User: How can a binder grip a helical surface where small hydrophobic side chains lie among serines, histidines and charged groups? My target is an HTH marR-type domain-containing protein from Arthrobacter.

Target sequence: MTSATGNHLSDPEDLPMVDLLRRCSIYLAGVEKDLAEKAGLNTTDARALALIVEADAGVEAFSPRVLADVLDVSTASMTAVTDRLEKAGLVERRPNIADRRKICLHPTSHGSAVHVHIQSGLRETITESLAPLSAQDSDAFHRGLRALAQL

Starting 79-residue minibinder: SFKFFVKKIKDKFKDGVKDLKEENGDAFEKLEEKGFDKKLEEVLDQAIEFAKEDGSEKLIENAAKDILYYLKKALKKAQ

In silico complex, binder last:
Amino acid sequence: MTSATGNHLSDPEDLPMVDLLRRCSIYLAGVEKDLAEKAGLNTTDARALALIVEADAGVEAFSPRVLADVLDVSTASMTAVTDRLEKAGLVERRPNIADRRKICLHPTSHGSAVHVHIQSGLRETITESLAPLSAQDSDAFHRGLRALAQL
Amino acid sequence: SFKFFVKKIKDKFKDGVKDLKEENGDAFEKLEEKGFDKKLEEVLDQAIEFAKEDGSEKLIENAAKDILYYLKKALKKAQ
């Protein structure tokens, strides 16, 4: 029984996992888009708001330039995003205390509430999708996700 | 009934904040000086207003949990 095993390449073990992760990414992006639209935001605006709120929760703040780099958008696009969020009463531009020439982005309480609402919807959707799993399988899945995310 | 549920979640949220204050005294004081704790209460109130439109008690409970988690994260940073 030497010929069949010696002549075949095995299936790539990680390719099905990569495909599944890609499909999950697309699915979650669609859910986020729907939740953001209910709040009057496009996806880029919602993601910018999320980053601004998360930084504030860590007692930090983004400049528009740094935020543009993180979101991988142009400076012009970031200005448009910031203007929309400020007009909607979700974020404020403030001078940096250490360098008054620089502007930092901070959420209003309204902006933080909008983000938490979107985040809660995402979490509920994930919880519902995973509800059929046993506790053991859910725990194994979480361990797998933590392994991938220990970046 | 919804109004009663909201009061229940707000009370649980306030209890959670009190527990974190007791556990993290010095760090909590630093955040209080910045108004971070009062901001989070306001965030919860507004998140509840959003959830009224959806009518989802689960979203309100999730929001309260997430906001307490943000407070825990800020406390770790302040230590």

Model: It has to cover the nonpolar patches while leaving polar groups with partners or water. This binder approaches with helices 3 and 4. All structures and outcomes here are computed predictions, with no experimental measurements behind them. Each design builds on the best design so far, and only improvements carry forward.

User: Binder A47 on helix 3 grazes target A113, and A74 on helix 4 grazes target A57 and V59. Does A47P/A74L improve binding?

Model: No, predicted binding is worse. No reliable pose emerges, so the new contacts are unknown. Proline lacks a backbone NH and may disrupt helix 3.

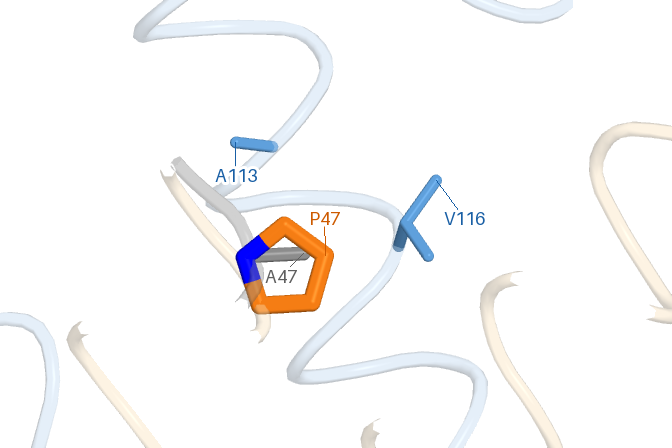
A47P is overlaid on the earlier pose near target A113 and V116, with the old side chain gray, the new one orange and target residues blue. Dashes in these pictures mark polar contacts in a single prediction; the description keeps to bonds found in a majority of the models.

User: On helix 3, E42 hydrogen-bonds to target S109, while Q46 bonds to and rests against target H110. Estimate whether E42D/Q46I improves, impairs or maintains binding.

Model: It likely improves predicted binding, and both mutations carry forward. D42 only brushes S109, but I46 covers target S109, H110 and A113. Nonpolar burial may outweigh the lost hydrogen bonds.

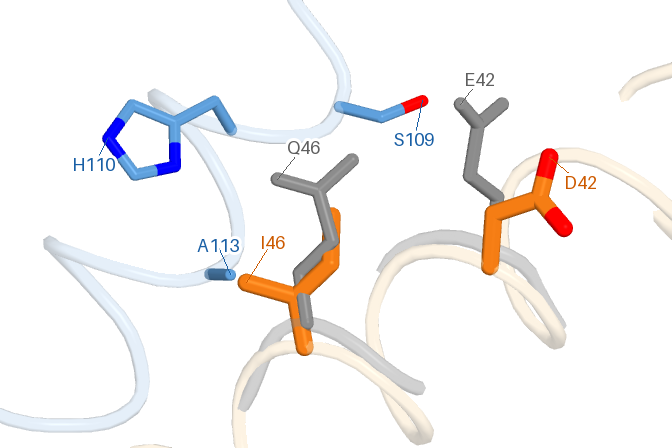
E42D/Q46I is shown with target S109, H110 and A113.

User: Binder V43 sits against target S109, S112 and A113, and K73 against target A57 and G58. With V43Y/K73V, should we expect improvement?

Model: No, expect a large decline, with no dependable pose. Tyrosine may be too big for valine's niche, though K73V could contribute.

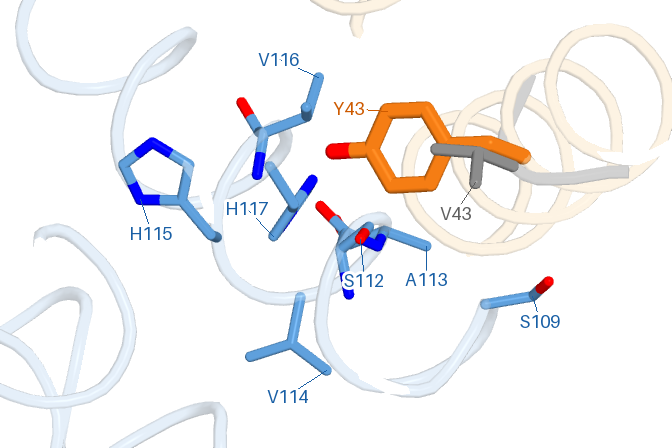
V43Y is overlaid on the earlier pose beside target S109, S112 and A113.

User: Binder I46 covers target S109, H110 and A113, and A51 skims target H117. Does I46M/A51S improve binding?

Model: No, it worsens modelled binding. Both positions keep their partners, so the contacts don't explain the loss.

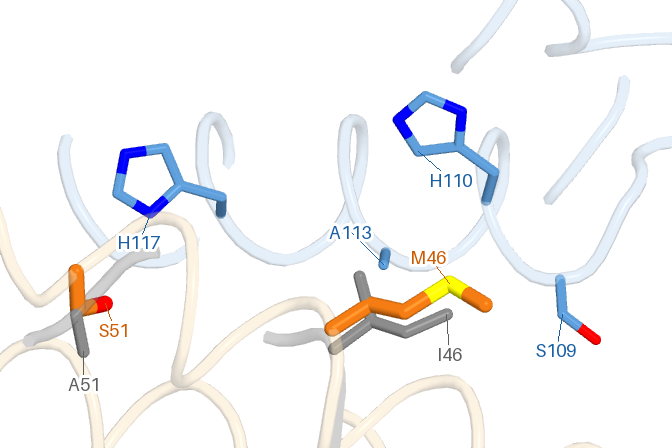
I46M/A51S appears with target S109, H110, A113 and H117.

User: D54 on helix 3 hydrogen-bonds to target H117, and I67 on helix 4 leans on target V116. What is your estimate for D54L/I67Y?

Model: It is predicted to impair binding severely. The binder cannot be placed reliably. Leucine cannot make that hydrogen bond, and tyrosine may crowd V116.

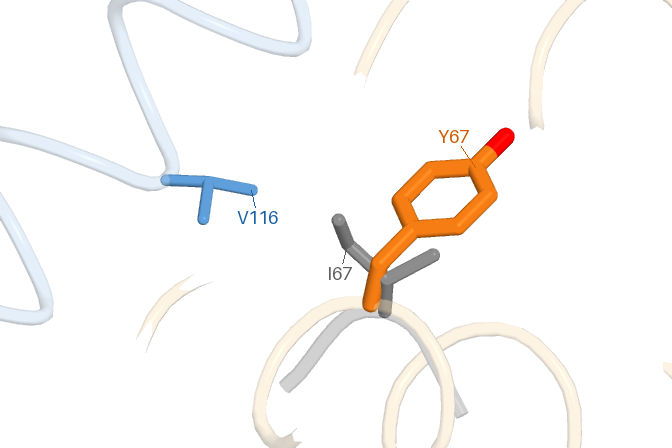
I67Y is shown beside target V116.

User: On helix 4, L59 meets target S120 through its side chain and a backbone hydrogen bond, while A63 grazes target V116 and S120. Does L59I/A63G help?

Model: No, the prediction is roughly neutral. I59 keeps both interactions and reaches target G121, and the G63 backbone bonds to S120. Glycine's low helix propensity may offset any gain.

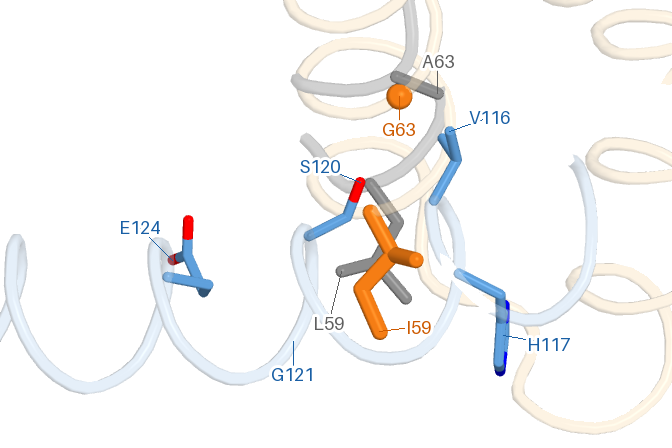
L59I/A63G appears with target V116, S120 and G121.

User: Binder Y70 touches target A57 and H115 and hydrogen-bonds to H115 and Q119, while I46 covers target S109, H110 and A113. Should we expect I46R/Y70F to improve things?

Model: No, expect a decline. R46 loses A113, and F70 contacts target V53, A57 and V116 without either hydrogen bond. Both the missing hydroxyl and the reduced cover of A113 could matter.

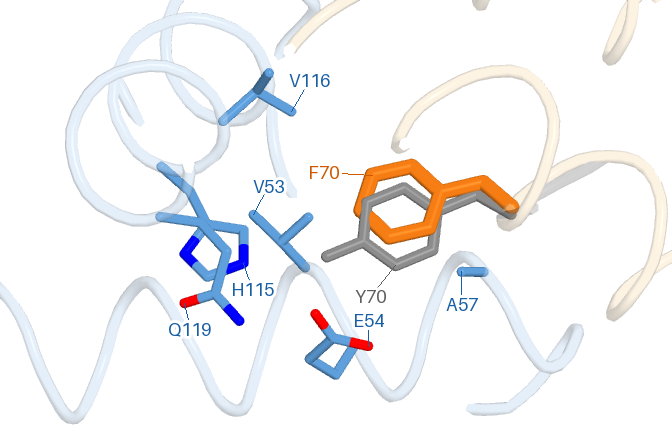
Y70F is shown among target V53, A57, H115, V116 and Q119.

User: Binder F50 lies on target A113, V114 and H117, next to I46 on its usual patch. How do you estimate I46L/F50L fares?

Model: It likely maintains predicted binding. L50 keeps the ring's partners, while L46 loses A113. An aromatic ring seems unnecessary at position 50, and losing that A113 contact need not be costly.

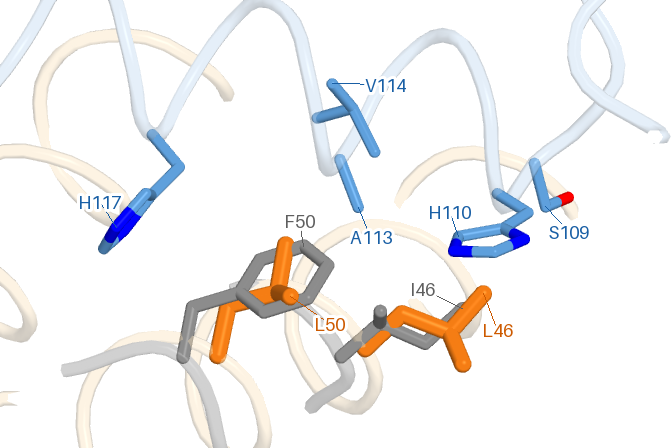
I46L/F50L appears with target S109, H110, A113, V114 and H117.

User: Binder A51 skims target H117. N62 rests on target S120 and R123, bonding to the S120 backbone. Should A51N/N62V improve the binder?

Model: No, expect no meaningful change. N51 still skims H117, and V62 keeps the packing. Hydrogen bonds to target H117, Q119 and S120 disappear, perhaps offset by binder L59 reaching target E124.

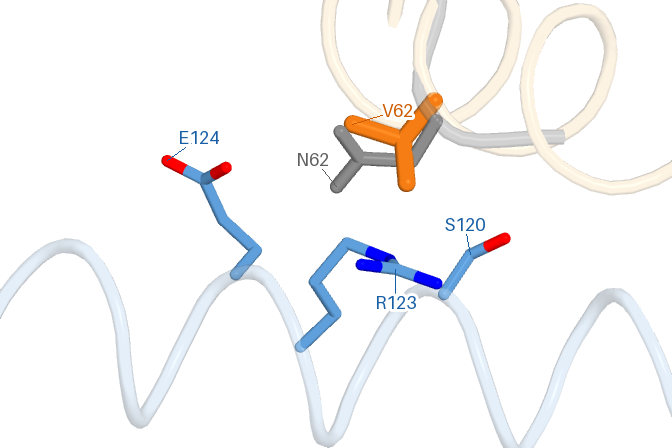
N62V is shown with target S120, R123 and E124.

User: Binder V43 and I46 together cover target S109, H110, S112 and A113. Does V43R/I46A improve binding?

Model: No, computed binding is worse, and the pose is uncertain. Arginine may force bulk and charge into a tight spot, while alanine offers less nonpolar surface.

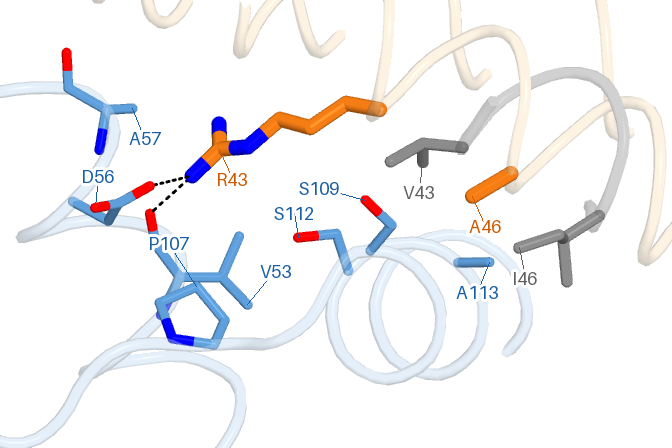
V43R/I46A appears near target D56, S109, S112 and A113.

User: Binder K58 lies against target E124, and A63 grazes target V116 and S120. Estimate the effect of K58R/A63L.

Model: Binding is expected to hold steady. R58 makes only glancing contacts, while L63 settles against target V116, H117 and S120. Added packing may balance lost hydrogen bonds to target H117 and Q119.

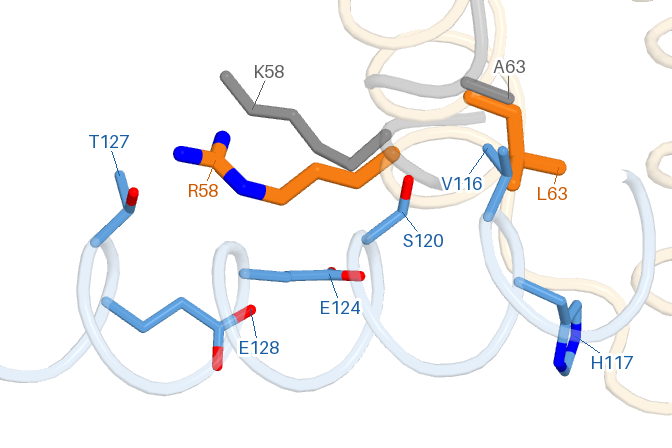
K58R/A63L is shown with target V116, H117, S120 and E124.

User: Binder N62 contacts target S120 and R123, and I67 contacts target V116. If we introduce N62W/I67W, should we expect improvement?

Model: No, expect a steep decline. There is no trustworthy pose, but two bulky indoles may keep helix 4 from seating.

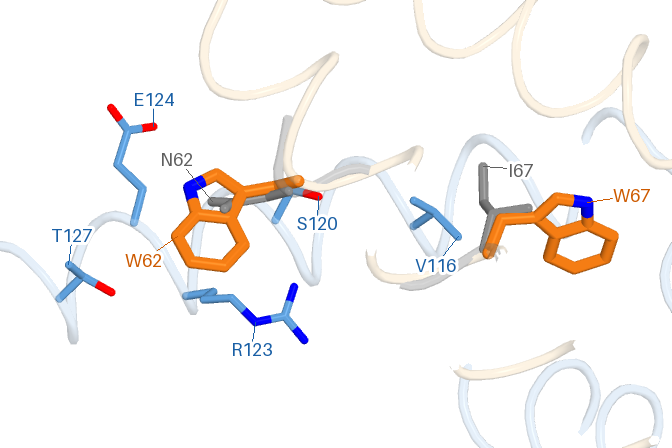
N62W/I67W appears with target V116, S120 and R123.

User: Binder F50 covers target A113, V114 and H117, and L59 touches and backbone-bonds to target S120. Does F50I/L59A improve binding?

Model: Yes, predicted binding improves greatly, making this the best design so far. I50 keeps the same partners, and A59 only brushes H117 and S120. Binder A47 now presses on A113, and N62 gains hydrogen bonds to target S120 and R123. Smaller side chains may let both helices seat better.

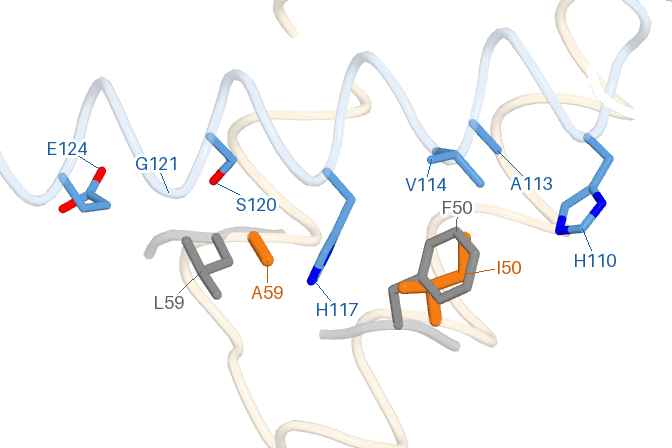
F50I/L59A is shown with target A113, V114, H117 and S120.

User: Binder D54 hydrogen-bonds to target H117. K77 lies along target loop residues G58 and V59 and forms a salt bridge with E60. What is your estimate for D54T/K77M?

Model: It likely impairs modelled binding. T54 has no lasting contact, and M77 keeps the packing without the salt bridge. Either lost polar interaction could be responsible.

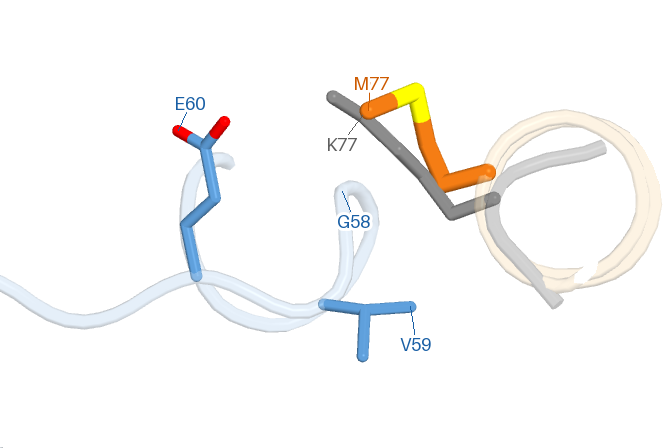
K77M appears beside target G58, V59 and E60.

User: Binder V43 nestles against target S109, S112 and A113, and A74 shares a backbone hydrogen bond with target A57. Should we expect a gain from V43A/A74M?

Model: No, expect a large decline. M74 adds packing on A57, but A43 reaches only A113, and hydrogen bonds to target P107 and R123 vanish. Alanine may underfill valine's niche.

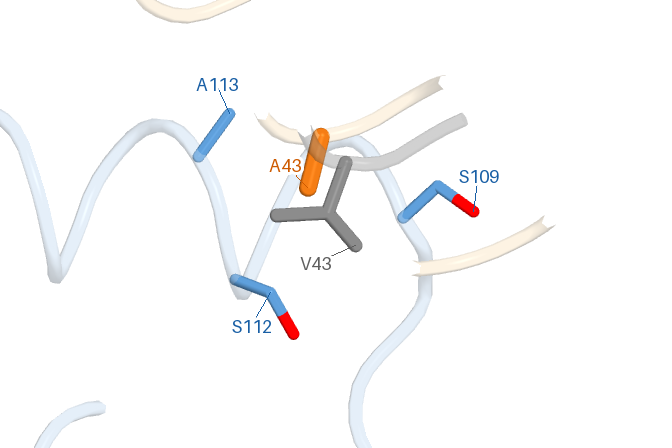
V43A is shown with target S109, S112 and A113.

User: Binder D66 hydrogen-bonds to target Q119 and pairs with R123, while K77 lies on the target loop and pairs with E60. Does D66Y/K77Y improve binding?

Model: No, predicted binding is far worse. Y66 rests on target Q119, S120 and R123, and Y77 on target G58. Ring packing apparently cannot replace the salt bridges.

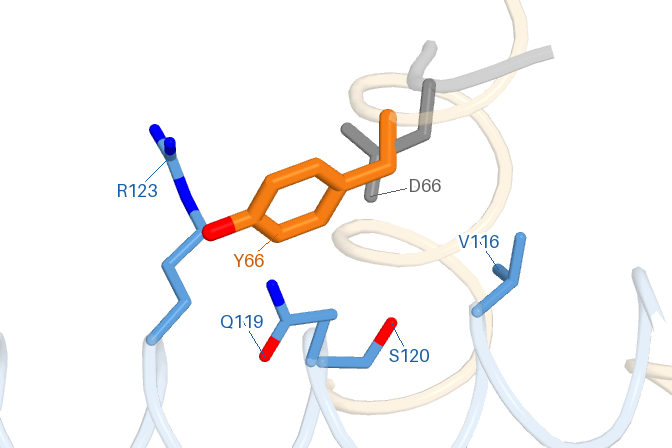
D66Y appears with target V116, Q119, S120 and R123.

User: F36 on helix 3 grazes target D56, and binder A74 has its backbone bond to target A57. Estimate whether F36K/A74M improves, impairs or maintains binding.

Model: It likely improves predicted binding, and both mutations are kept. K36 takes over the D56 salt bridge from binder K39, while M74 keeps the backbone bond and covers target A57 and V59. Either may help, and methionine's presence here suggests V43A drove the earlier loss.

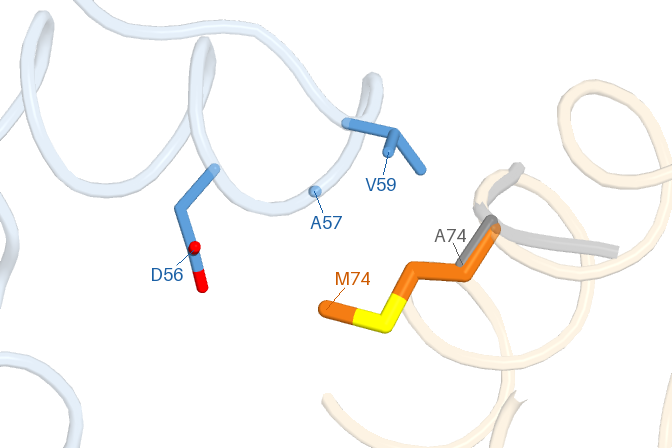
A74M is shown with target D56, A57 and V59.

User: Binder I50 covers target A113, V114 and H117, and N62 hydrogen-bonds to target S120, R123 and E124. Should I50F/N62D improve the binder?

Model: No, expect a sharp decline. F50 adds target H110, but binder A47 loses its packing on A113. D62 forms a salt bridge with R123 and loses the E124 bond. The ring may prop the helices apart, or E124 may repel aspartate.

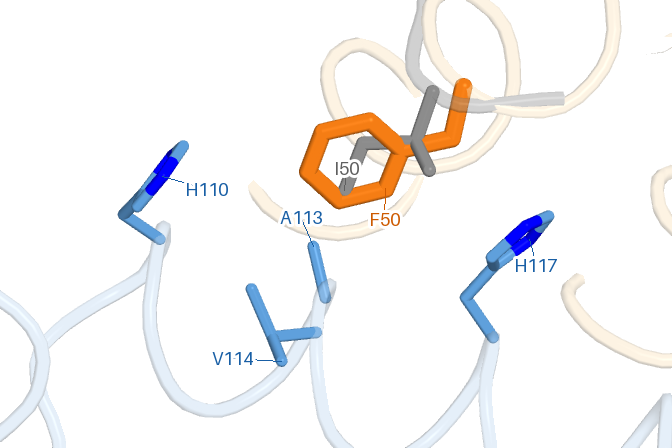
I50F appears with target H110, A113, V114 and H117.

User: K34 on helix 2 has no stable target contact, and binder A59 brushes target H117 and S120. Does K34L/A59L improve binding?

Model: No, computed binding is much worse. L59 presses on S120, while binder N62 loses its S120 bond and Y70 leaves target V53. Bulk at 59 may shift helix 4, though K34L could affect the fold.

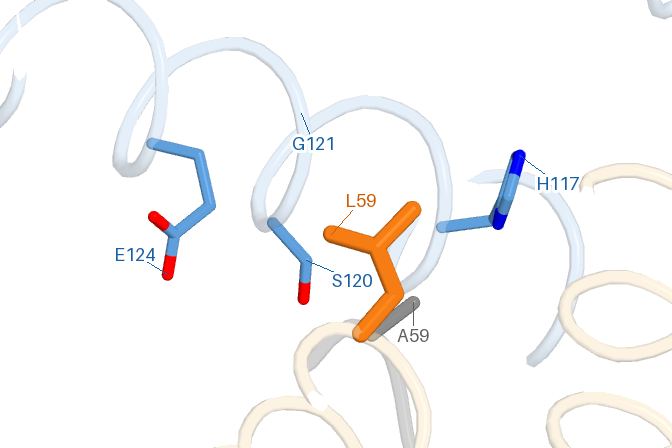
A59L is shown with target H117, S120, G121 and E124.

User: Which design is best overall?

Model: The one carrying F36K/E42D/Q46I/F50I/L59A/A74M. It is predicted to bind far better than the start, with a confidently modelled interface.

Its sequence: SFKFFVKKIKDKFKDGVKDLKEENGDAFEKLEEKGKDKKLEDVLDIAIEIAKEDGSEKAIENAAKDILYYLKKMLKKAQ

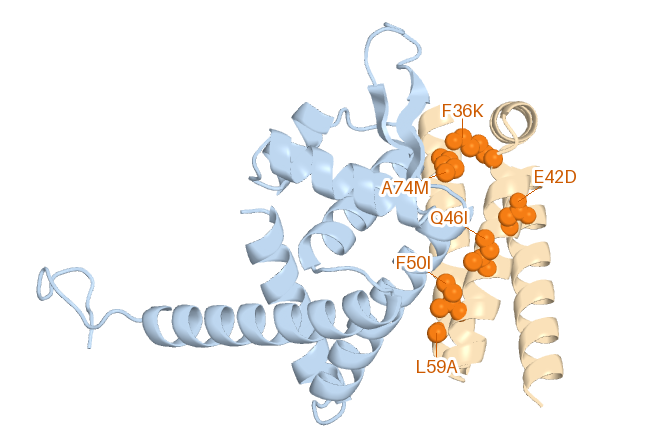
The final complex shows the target in pale blue and the binder in pale orange, with side chains changed from the start as orange spheres.

User: What does this target want from a binder?

Model: The mutations come in pairs, so individual preferences are inferences. On helix 3, the predictions favor medium aliphatic side chains, V43, I46 and I50, with small A47, around target A113. On helix 4, they favor small A59 in combination with I50, and M74 against target A57 and V59.

Around that patch they favor matched polar partners: binder K36 with target D56, K77 with target E60, D66 with target R123, Y70 with target H115 and Q119, and neutral N62 near target S120, although valine there is tolerated in one design.

They disfavor proline in helix 3, a much larger or smaller residue at 43, large aromatics at 62 and 67, and trading salt bridges for packing. Extra contacts alone do not guarantee better predicted binding.